Scientist: The target is a Macro domain-containing protein, and the starting design is a 63-residue helical minibinder.

Target sequence: MNVVHACLPLPGDSALEIVHGDLTEEHVGAIVNAANQHLAHGGGVAGAIVRKGGEQIQKESHAWIKQHGLAAHDRPALTGPGRLPCTCIIHAVGPVWGSGDEDAKLITALYAALDVADAQNLPSIAVPPISTGIFGFPKERAANIFLTALPHWLAVHPQSTLREIRITILDIPTLNVFLHTFHTLYPPLPA

Starting binder: SIFEDFVKKQEPVIVELVEKGASDPLIRNYVRILKAFLKLYKESKEADPEIIKKVEEFLKKFS

Folding the sequences together gives this model.
Amino acid sequence: MNVVHACLPLPGDSALEIVHGDLTEEHVGAIVNAANQHLAHGGGVAGAIVRKGGEQIQKESHAWIKQHGLAAHDRPALTGPGRLPCTCIIHAVGPVWGSGDEDAKLITALYAALDVADAQNLPSIAVPPISTGIFGFPKERAANIFLTALPHWLAVHPQSTLREIRITILDIPTLNVFLHTFHTLYPPLPA
Amino acid sequence: SIFEDFVKKQEPVIVELVEKGASDPLIRNYVRILKAFLKLYKESKEADPEIIKKVEEFLKKFS
């Protein structure tokens, strides 16, 4: 069962949320995959998405590559959901730690994913902590970027149909880093 | 830059909300987002003192 642990409400009934749970169980417009440039979904979040959603996701990913070339930070792919309960999957390519300009690359990847969800007129998106696994992005640094860039996108796109951004985190250590960062950035308002 | 575009786009959204009389806690959350992003911007390679100064002057209105 996916559980909301923190919420930053915004005008227009918009919100940013931190969720503990399984991304593949999210009932949202889109989920974001932690993809590589080749959309070869082998392990981690990507492997779980194909395992639970089925091989159609990988087949559509290969077709996307044949049509468009490699994915990039500013060029995510879009596929159908296979057997998953979301409407579609946005395959975002986050930076590898050590590649240079990692903060800007992560922000680019996050905005590009939200731009795709907006272009699809989706009401909601669930985003895992991309780049913080094997790609090595430090969790505390990534949390600061996620928790500033994602709600900023909502703030500057008031005309978008996108109203809900969920940061869906499976492992407890990463969840605790994001919750700590959230409460540092957005402490409770005085009564 | 992506950071500069971020800052430039958020100011008019906050001004419009104030002019419409939107609820104070929601306006405060937009201001808090800009403050959090400014901290991130100050630590970036792209940090420009003139942009920081403009954003800090804007944020004083909401102190």

How does the binder sit?

Colleague: Every structure here, and every gain, loss or tie, is computed rather than measured. The binder's first helix runs from target Ile107 and Tyr111 past His152 to Val156. Its second helix meets the target's Leu8 to Pro11 strand, the helix around Pro151, and the loop from Tyr186 to Leu189. Most of that surface is nonpolar.

Scientist: What does Ile33Glu do in the binder's second helix?

Colleague: It scores far below the starting design. Isoleucine nestles among target Leu8, Leu10, Pro151, His152 and Tyr186, whereas the glutamate variant cannot be placed reliably. Burying a charge in this greasy patch is probably too costly.

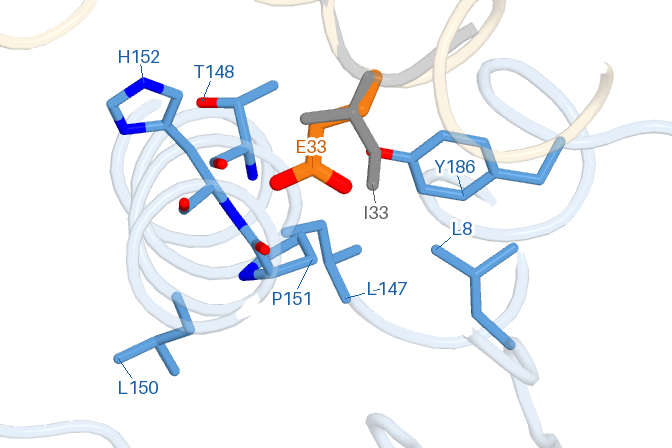
Ile33Glu overlaid on the earlier pose, with the old side chain gray, the new one orange, and target residues, including Leu8, Pro151 and Tyr186, blue. Each close-up shows one of several predicted models, with close polar atoms joined by dashes; a bond that most other predictions lack is treated as absent in the text.

Scientist: And Phe6Ile with Leu40Glu?

Colleague: That pair also scores far below the start. Binder Phe6 lies against target Tyr111, Ala149 and His152, and binder Leu40 against target Ile145; the variant has no dependable docking. A charge beside that isoleucine may be unfavorable, but the substitutions aren't separated.

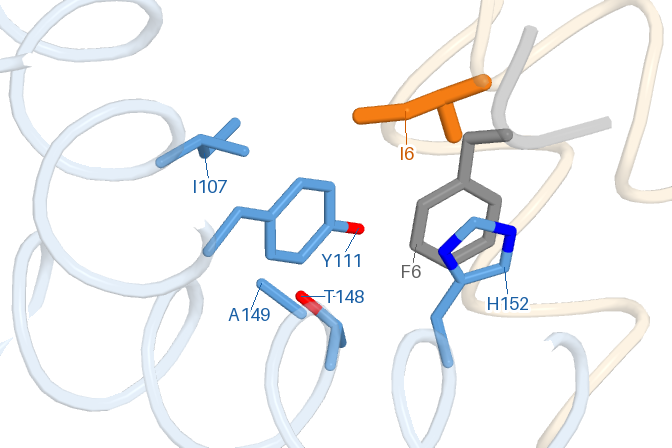
Phe6Ile beside target Tyr111, Ala149 and His152.

Scientist: What about Tyr30Phe with Arg32Lys?

Colleague: Conservative as both look, the variant scores far below the start. Binder Tyr30 contacts target Leu10, Pro11 and Ala155, while binder Arg32 hydrogen-bonds to the target backbone at Tyr186 and Pro187. Lysine might not reproduce those bonds, though the variant's placement is too uncertain to tell.

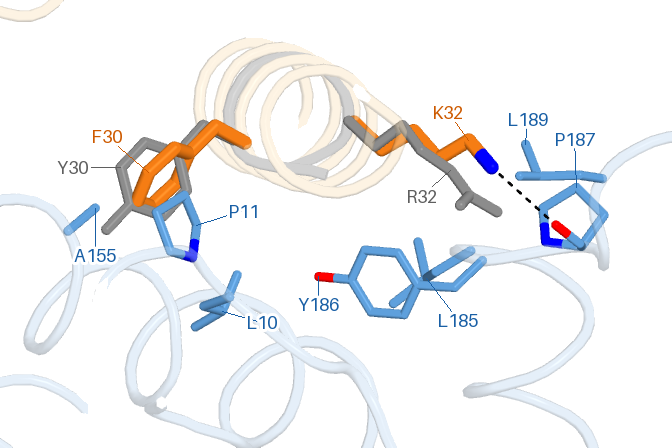
Tyr30Phe and Arg32Lys with target Leu10, Pro11, Tyr186 and Pro187.

Scientist: How does Lys61Leu fare, in the third helix?

Colleague: It scores about level with the start, which stays the current lead. Neither side chain has a lasting contact with the target, and the contacts that shift elsewhere bring no net benefit.

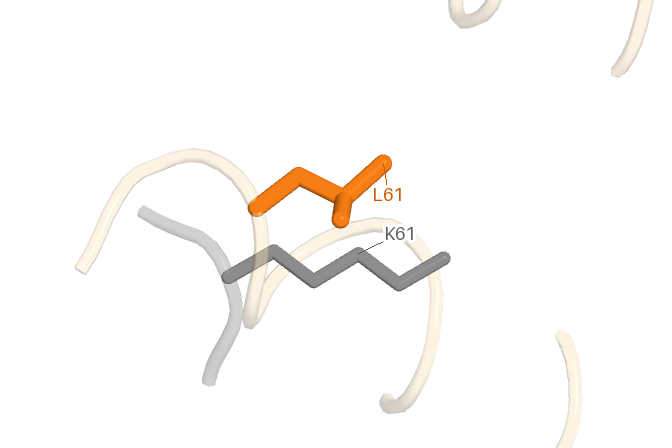
Lys61Leu, with no target residue near enough to draw.

Scientist: And Pro25Leu with Phe37Asp, in the second helix?

Colleague: This scores far below the current lead, with no trustworthy arrangement of the complex. In the lead, binder Pro25 makes no consistent contact and binder Phe37 only grazes target Ile107 and Thr148. Aspartate may be poorly tolerated there, or losing proline may alter the helix's beginning.

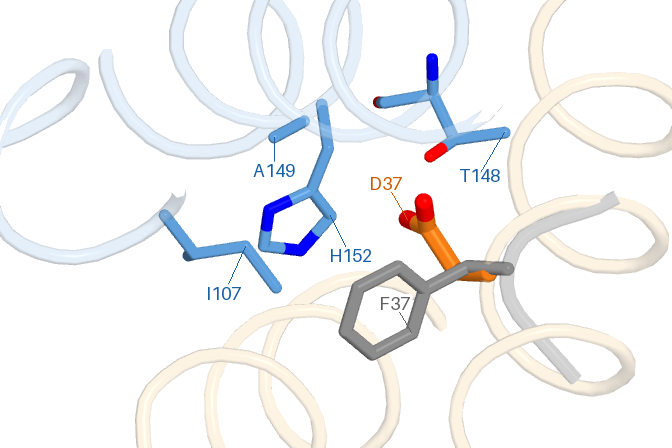
Phe37Asp overlaid on the earlier pose, near target Ile107, Thr148, Ala149 and His152.

Scientist: What happens with Arg28Met and Tyr30Ser?

Colleague: The variant scores far above the start and becomes the current lead. Methionine keeps arginine's contact with target Leu189, while serine gives up tyrosine's packing and merely brushes target Pro11. Elsewhere, binder Gln10 gains a hydrogen bond to target His152 and binder Pro25 reaches target Leu189, although other hydrogen bonds disappear. Methionine may suit the leucine better, or the smaller serine may let the helices settle; neither can take sole credit.

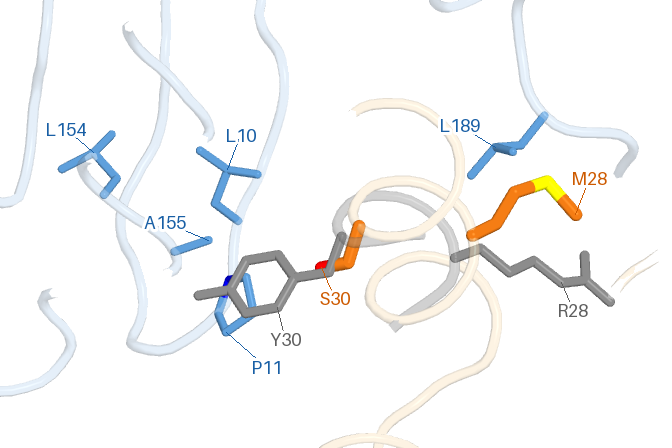
Arg28Met and Tyr30Ser with target Leu10, Pro11, Ala155 and Leu189.

Scientist: With those carried forward, what does Ile33Phe do?

Colleague: It scores far below the current lead. The ring keeps isoleucine's contacts with target Pro151, His152 and Tyr186 and adds Thr148, but binder Asn29 loses its hydrogen bond to the backbone of target Pro9. The extra bulk plausibly disturbs the neighboring fit.

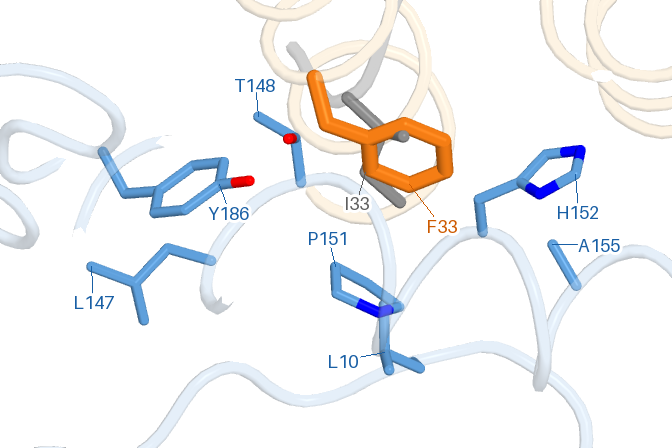
Ile33Phe among target Thr148, Pro151, His152 and Tyr186.

Scientist: And Ile33Val?

Colleague: Valine scores below the current lead. It touches the same target residues as isoleucine, while binder Pro25 loses target Leu189. Being a carbon shorter, valine probably fills the space less completely.

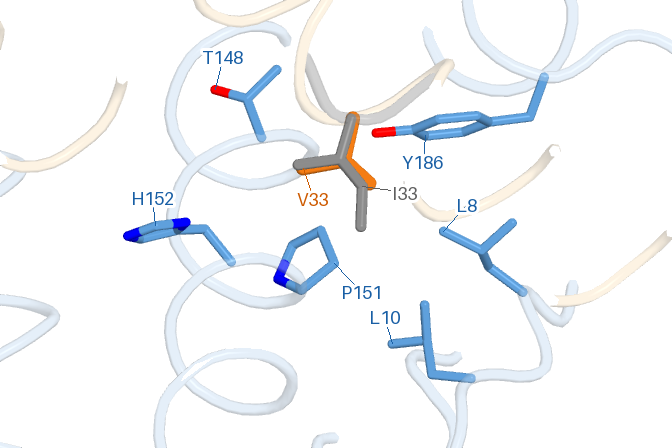
Ile33Val among target Pro151, His152 and Tyr186.

Scientist: How about Phe6Met with Asn29Leu?

Colleague: Together they score far below the current lead, and the binder's position becomes uncertain. In the lead, binder Phe6 contacts target Thr148 and His152, and binder Asn29 touches target Leu8 while bonding to the Pro9 backbone. Leucine's side chain cannot form that bond, which may contribute.

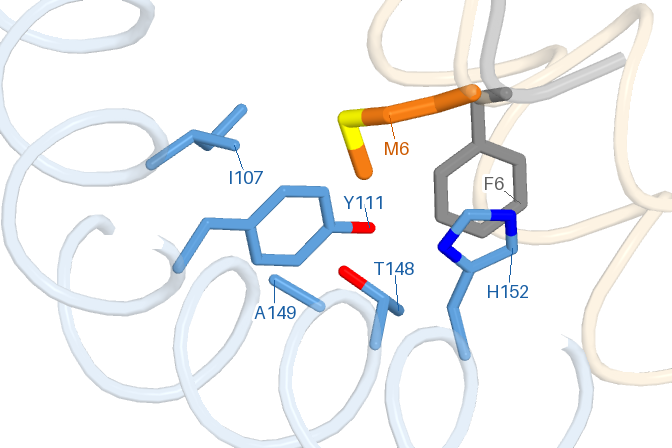
Phe6Met near target Tyr111, Thr148 and His152.

Scientist: What comes of Pro25Arg with Arg32Tyr?

Colleague: This variant scores above the current lead and replaces it. Binder Arg25 keeps proline's contact with target Leu189 and also reaches target Pro9. Binder Tyr32 rests against target Tyr186 and Pro187, giving up arginine's backbone hydrogen bond and Leu189 contact. Longer reach at 25 or ring packing at 32 could explain the gain.

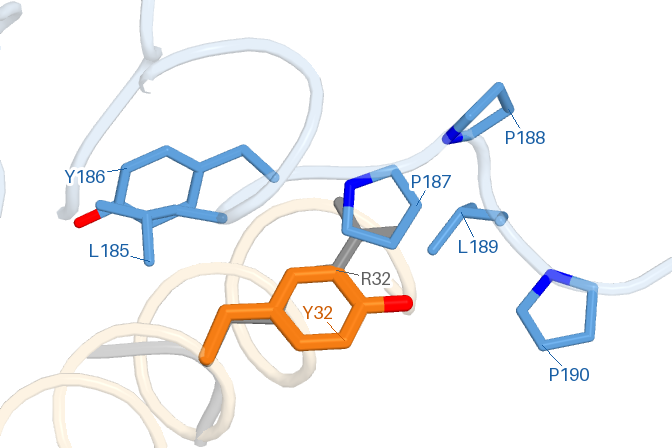
Arg32Tyr beside target Tyr186, Pro187 and Leu189.

Scientist: And Phe6Ala, in the first helix?

Colleague: Alanine scores above the current lead, so it is carried forward. Position 6 loses target Thr148 but still touches His152, now with a backbone hydrogen bond, while binder Gln10 loses its bond to that histidine. Binder Phe37 gains target Ala149 and His152, and binder Phe3 gains target Asp103. Removing one ring seems to make room for another.

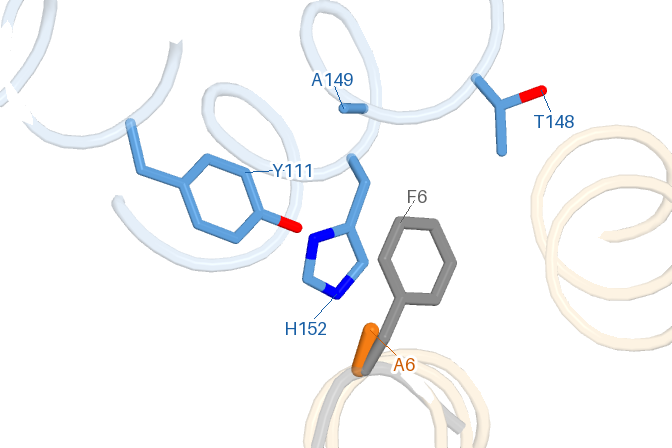
Phe6Ala near target Thr148, Ala149 and His152.

Scientist: What does the reversion Tyr32Arg do?

Colleague: It scores about the same as the current lead, so tyrosine stays. Both residues lie against target Tyr186 and Pro187, and arginine restores the hydrogen bond to the latter's backbone. This suggests Pro25Arg mattered more in the earlier pair, although the background has since changed.

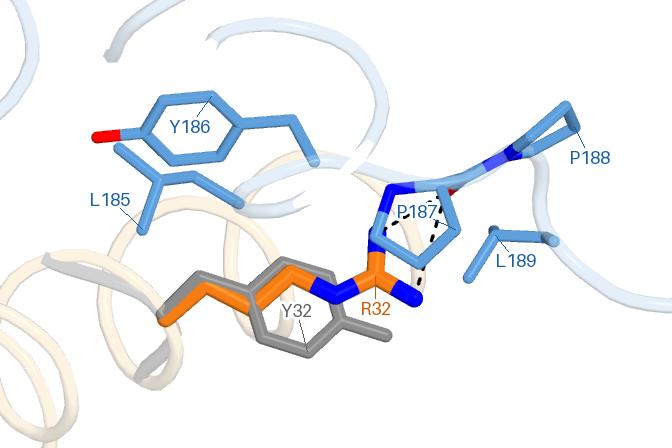
Tyr32Arg beside target Tyr186 and Pro187.

Scientist: How does Ile33Phe fare on this background?

Colleague: Again it scores far below the current lead. The ring reaches target Leu8 and Leu10 but leaves His152; binder Arg25 and Leu26 lose target Pro9, and binder Phe37 loses target Ile107. On both backgrounds, then, phenylalanine appears too large for the site.

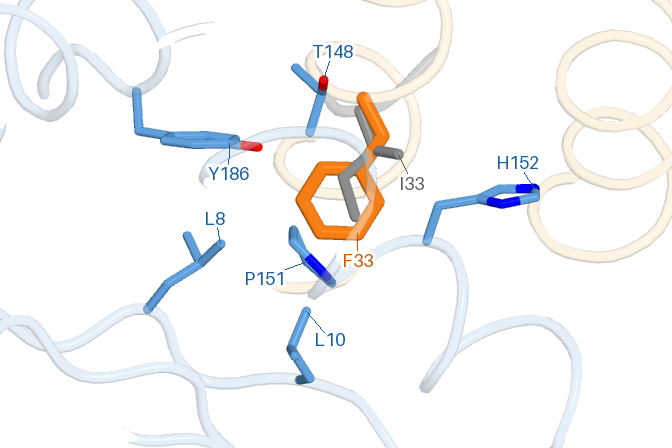
Ile33Phe among target Leu8, Leu10, Pro151 and Tyr186.

Scientist: And Glu16Gln with Phe37Leu?

Colleague: The pair scores roughly even with the current lead and isn't kept. Binder position 16 has no persistent target contact either way. Leucine at 37 retains target Thr148 and His152 but not Ile107 or Ala149, so a smaller hydrophobic residue seems adequate.

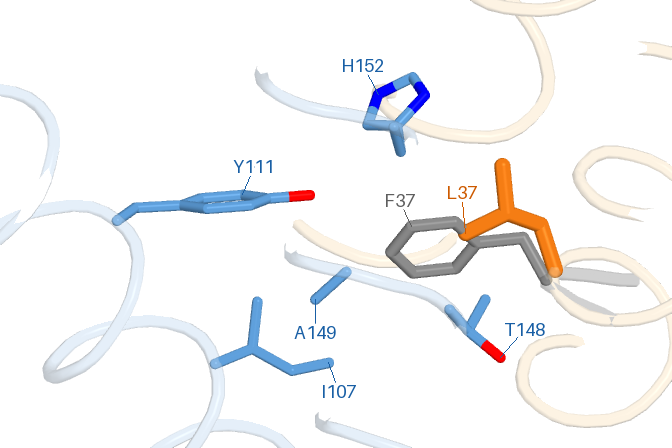
Phe37Leu near target Ile107, Thr148, Ala149 and His152.

Scientist: What about Leu26Tyr with Tyr32Ile?

Colleague: That scores far below the current lead. Tyrosine at 26 meets target Pro9, Leu10 and Pro11, just as leucine does, while isoleucine at 32 trades target Pro187 for Leu185. Binder Met28, Phe37 and Leu40 lose target Leu189, Ile107 and Ile145, respectively. Either substitution might be unseating the second helix.

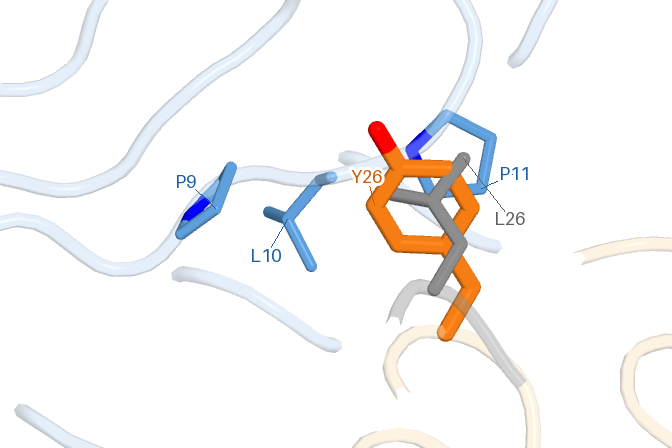
Leu26Tyr against target Pro9, Leu10 and Pro11.

Scientist: And Asn29Met?

Colleague: Methionine scores below the current lead. It keeps target Leu8 and adds Leu189, but the hydrogen bond to the target's Pro9 backbone goes, as does binder Leu26's contact with that proline. Added nonpolar contact apparently doesn't replace a well-placed amide.

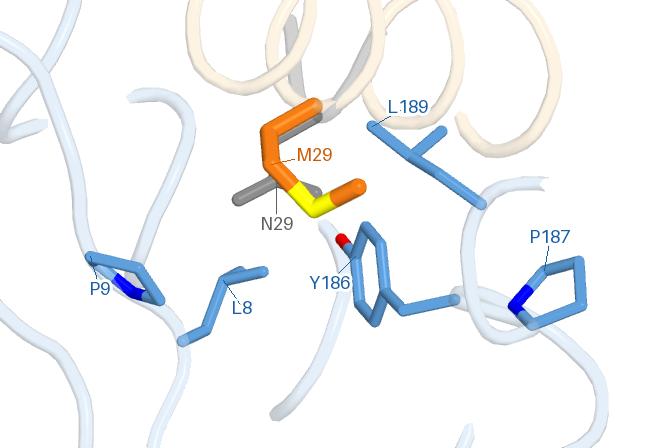
Asn29Met near target Leu8, Pro9 and Leu189.

Scientist: Which design comes out best overall?

Colleague: The one carrying Phe6Ala, Pro25Arg, Arg28Met, Tyr30Ser and Arg32Tyr. It scores far above the start, and its interface is predicted with confidence.

Final binder: SIFEDAVKKQEPVIVELVEKGASDRLIMNSVYILKAFLKLYKESKEADPEIIKKVEEFLKKFS

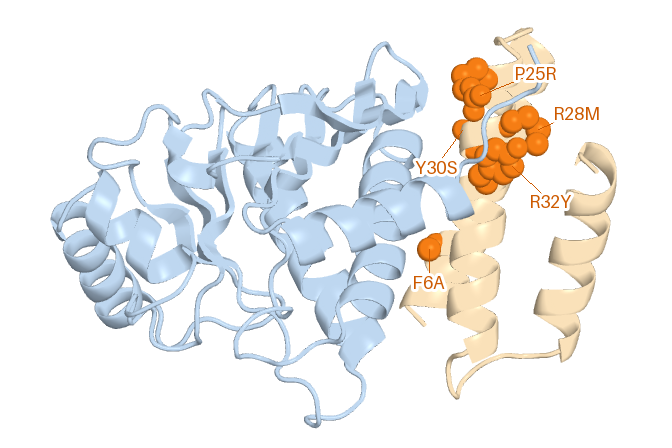
The final complex, with the target pale blue, the binder pale orange, and side chains that differ from the start as orange spheres.

Scientist: So what does this target want from a binder?

Colleague: The predictions favor a mostly hydrophobic face with carefully sized side chains. At its center, binder position 33 prefers isoleucine against target Pro151, His152 and Tyr186, and position 29 prefers asparagine, bonded to the backbone of target Pro9. Alanine is favored at binder position 6, alongside phenylalanine or perhaps leucine at 37.

Toward the target's strand and loop, the favored binder has Arg25, Leu26, and Met28 paired with Ser30, with either tyrosine or arginine at 32. Binder Ile2, Phe3, Val13 and Leu40 extend the nonpolar face, though their individual contributions are untested.

The predictions argue against glutamate, phenylalanine or valine at 33, and against replacing the amide at 29 with a hydrophobic group. Acidic residues at 37 or 40 also look unfavorable, though that evidence comes only from paired substitutions.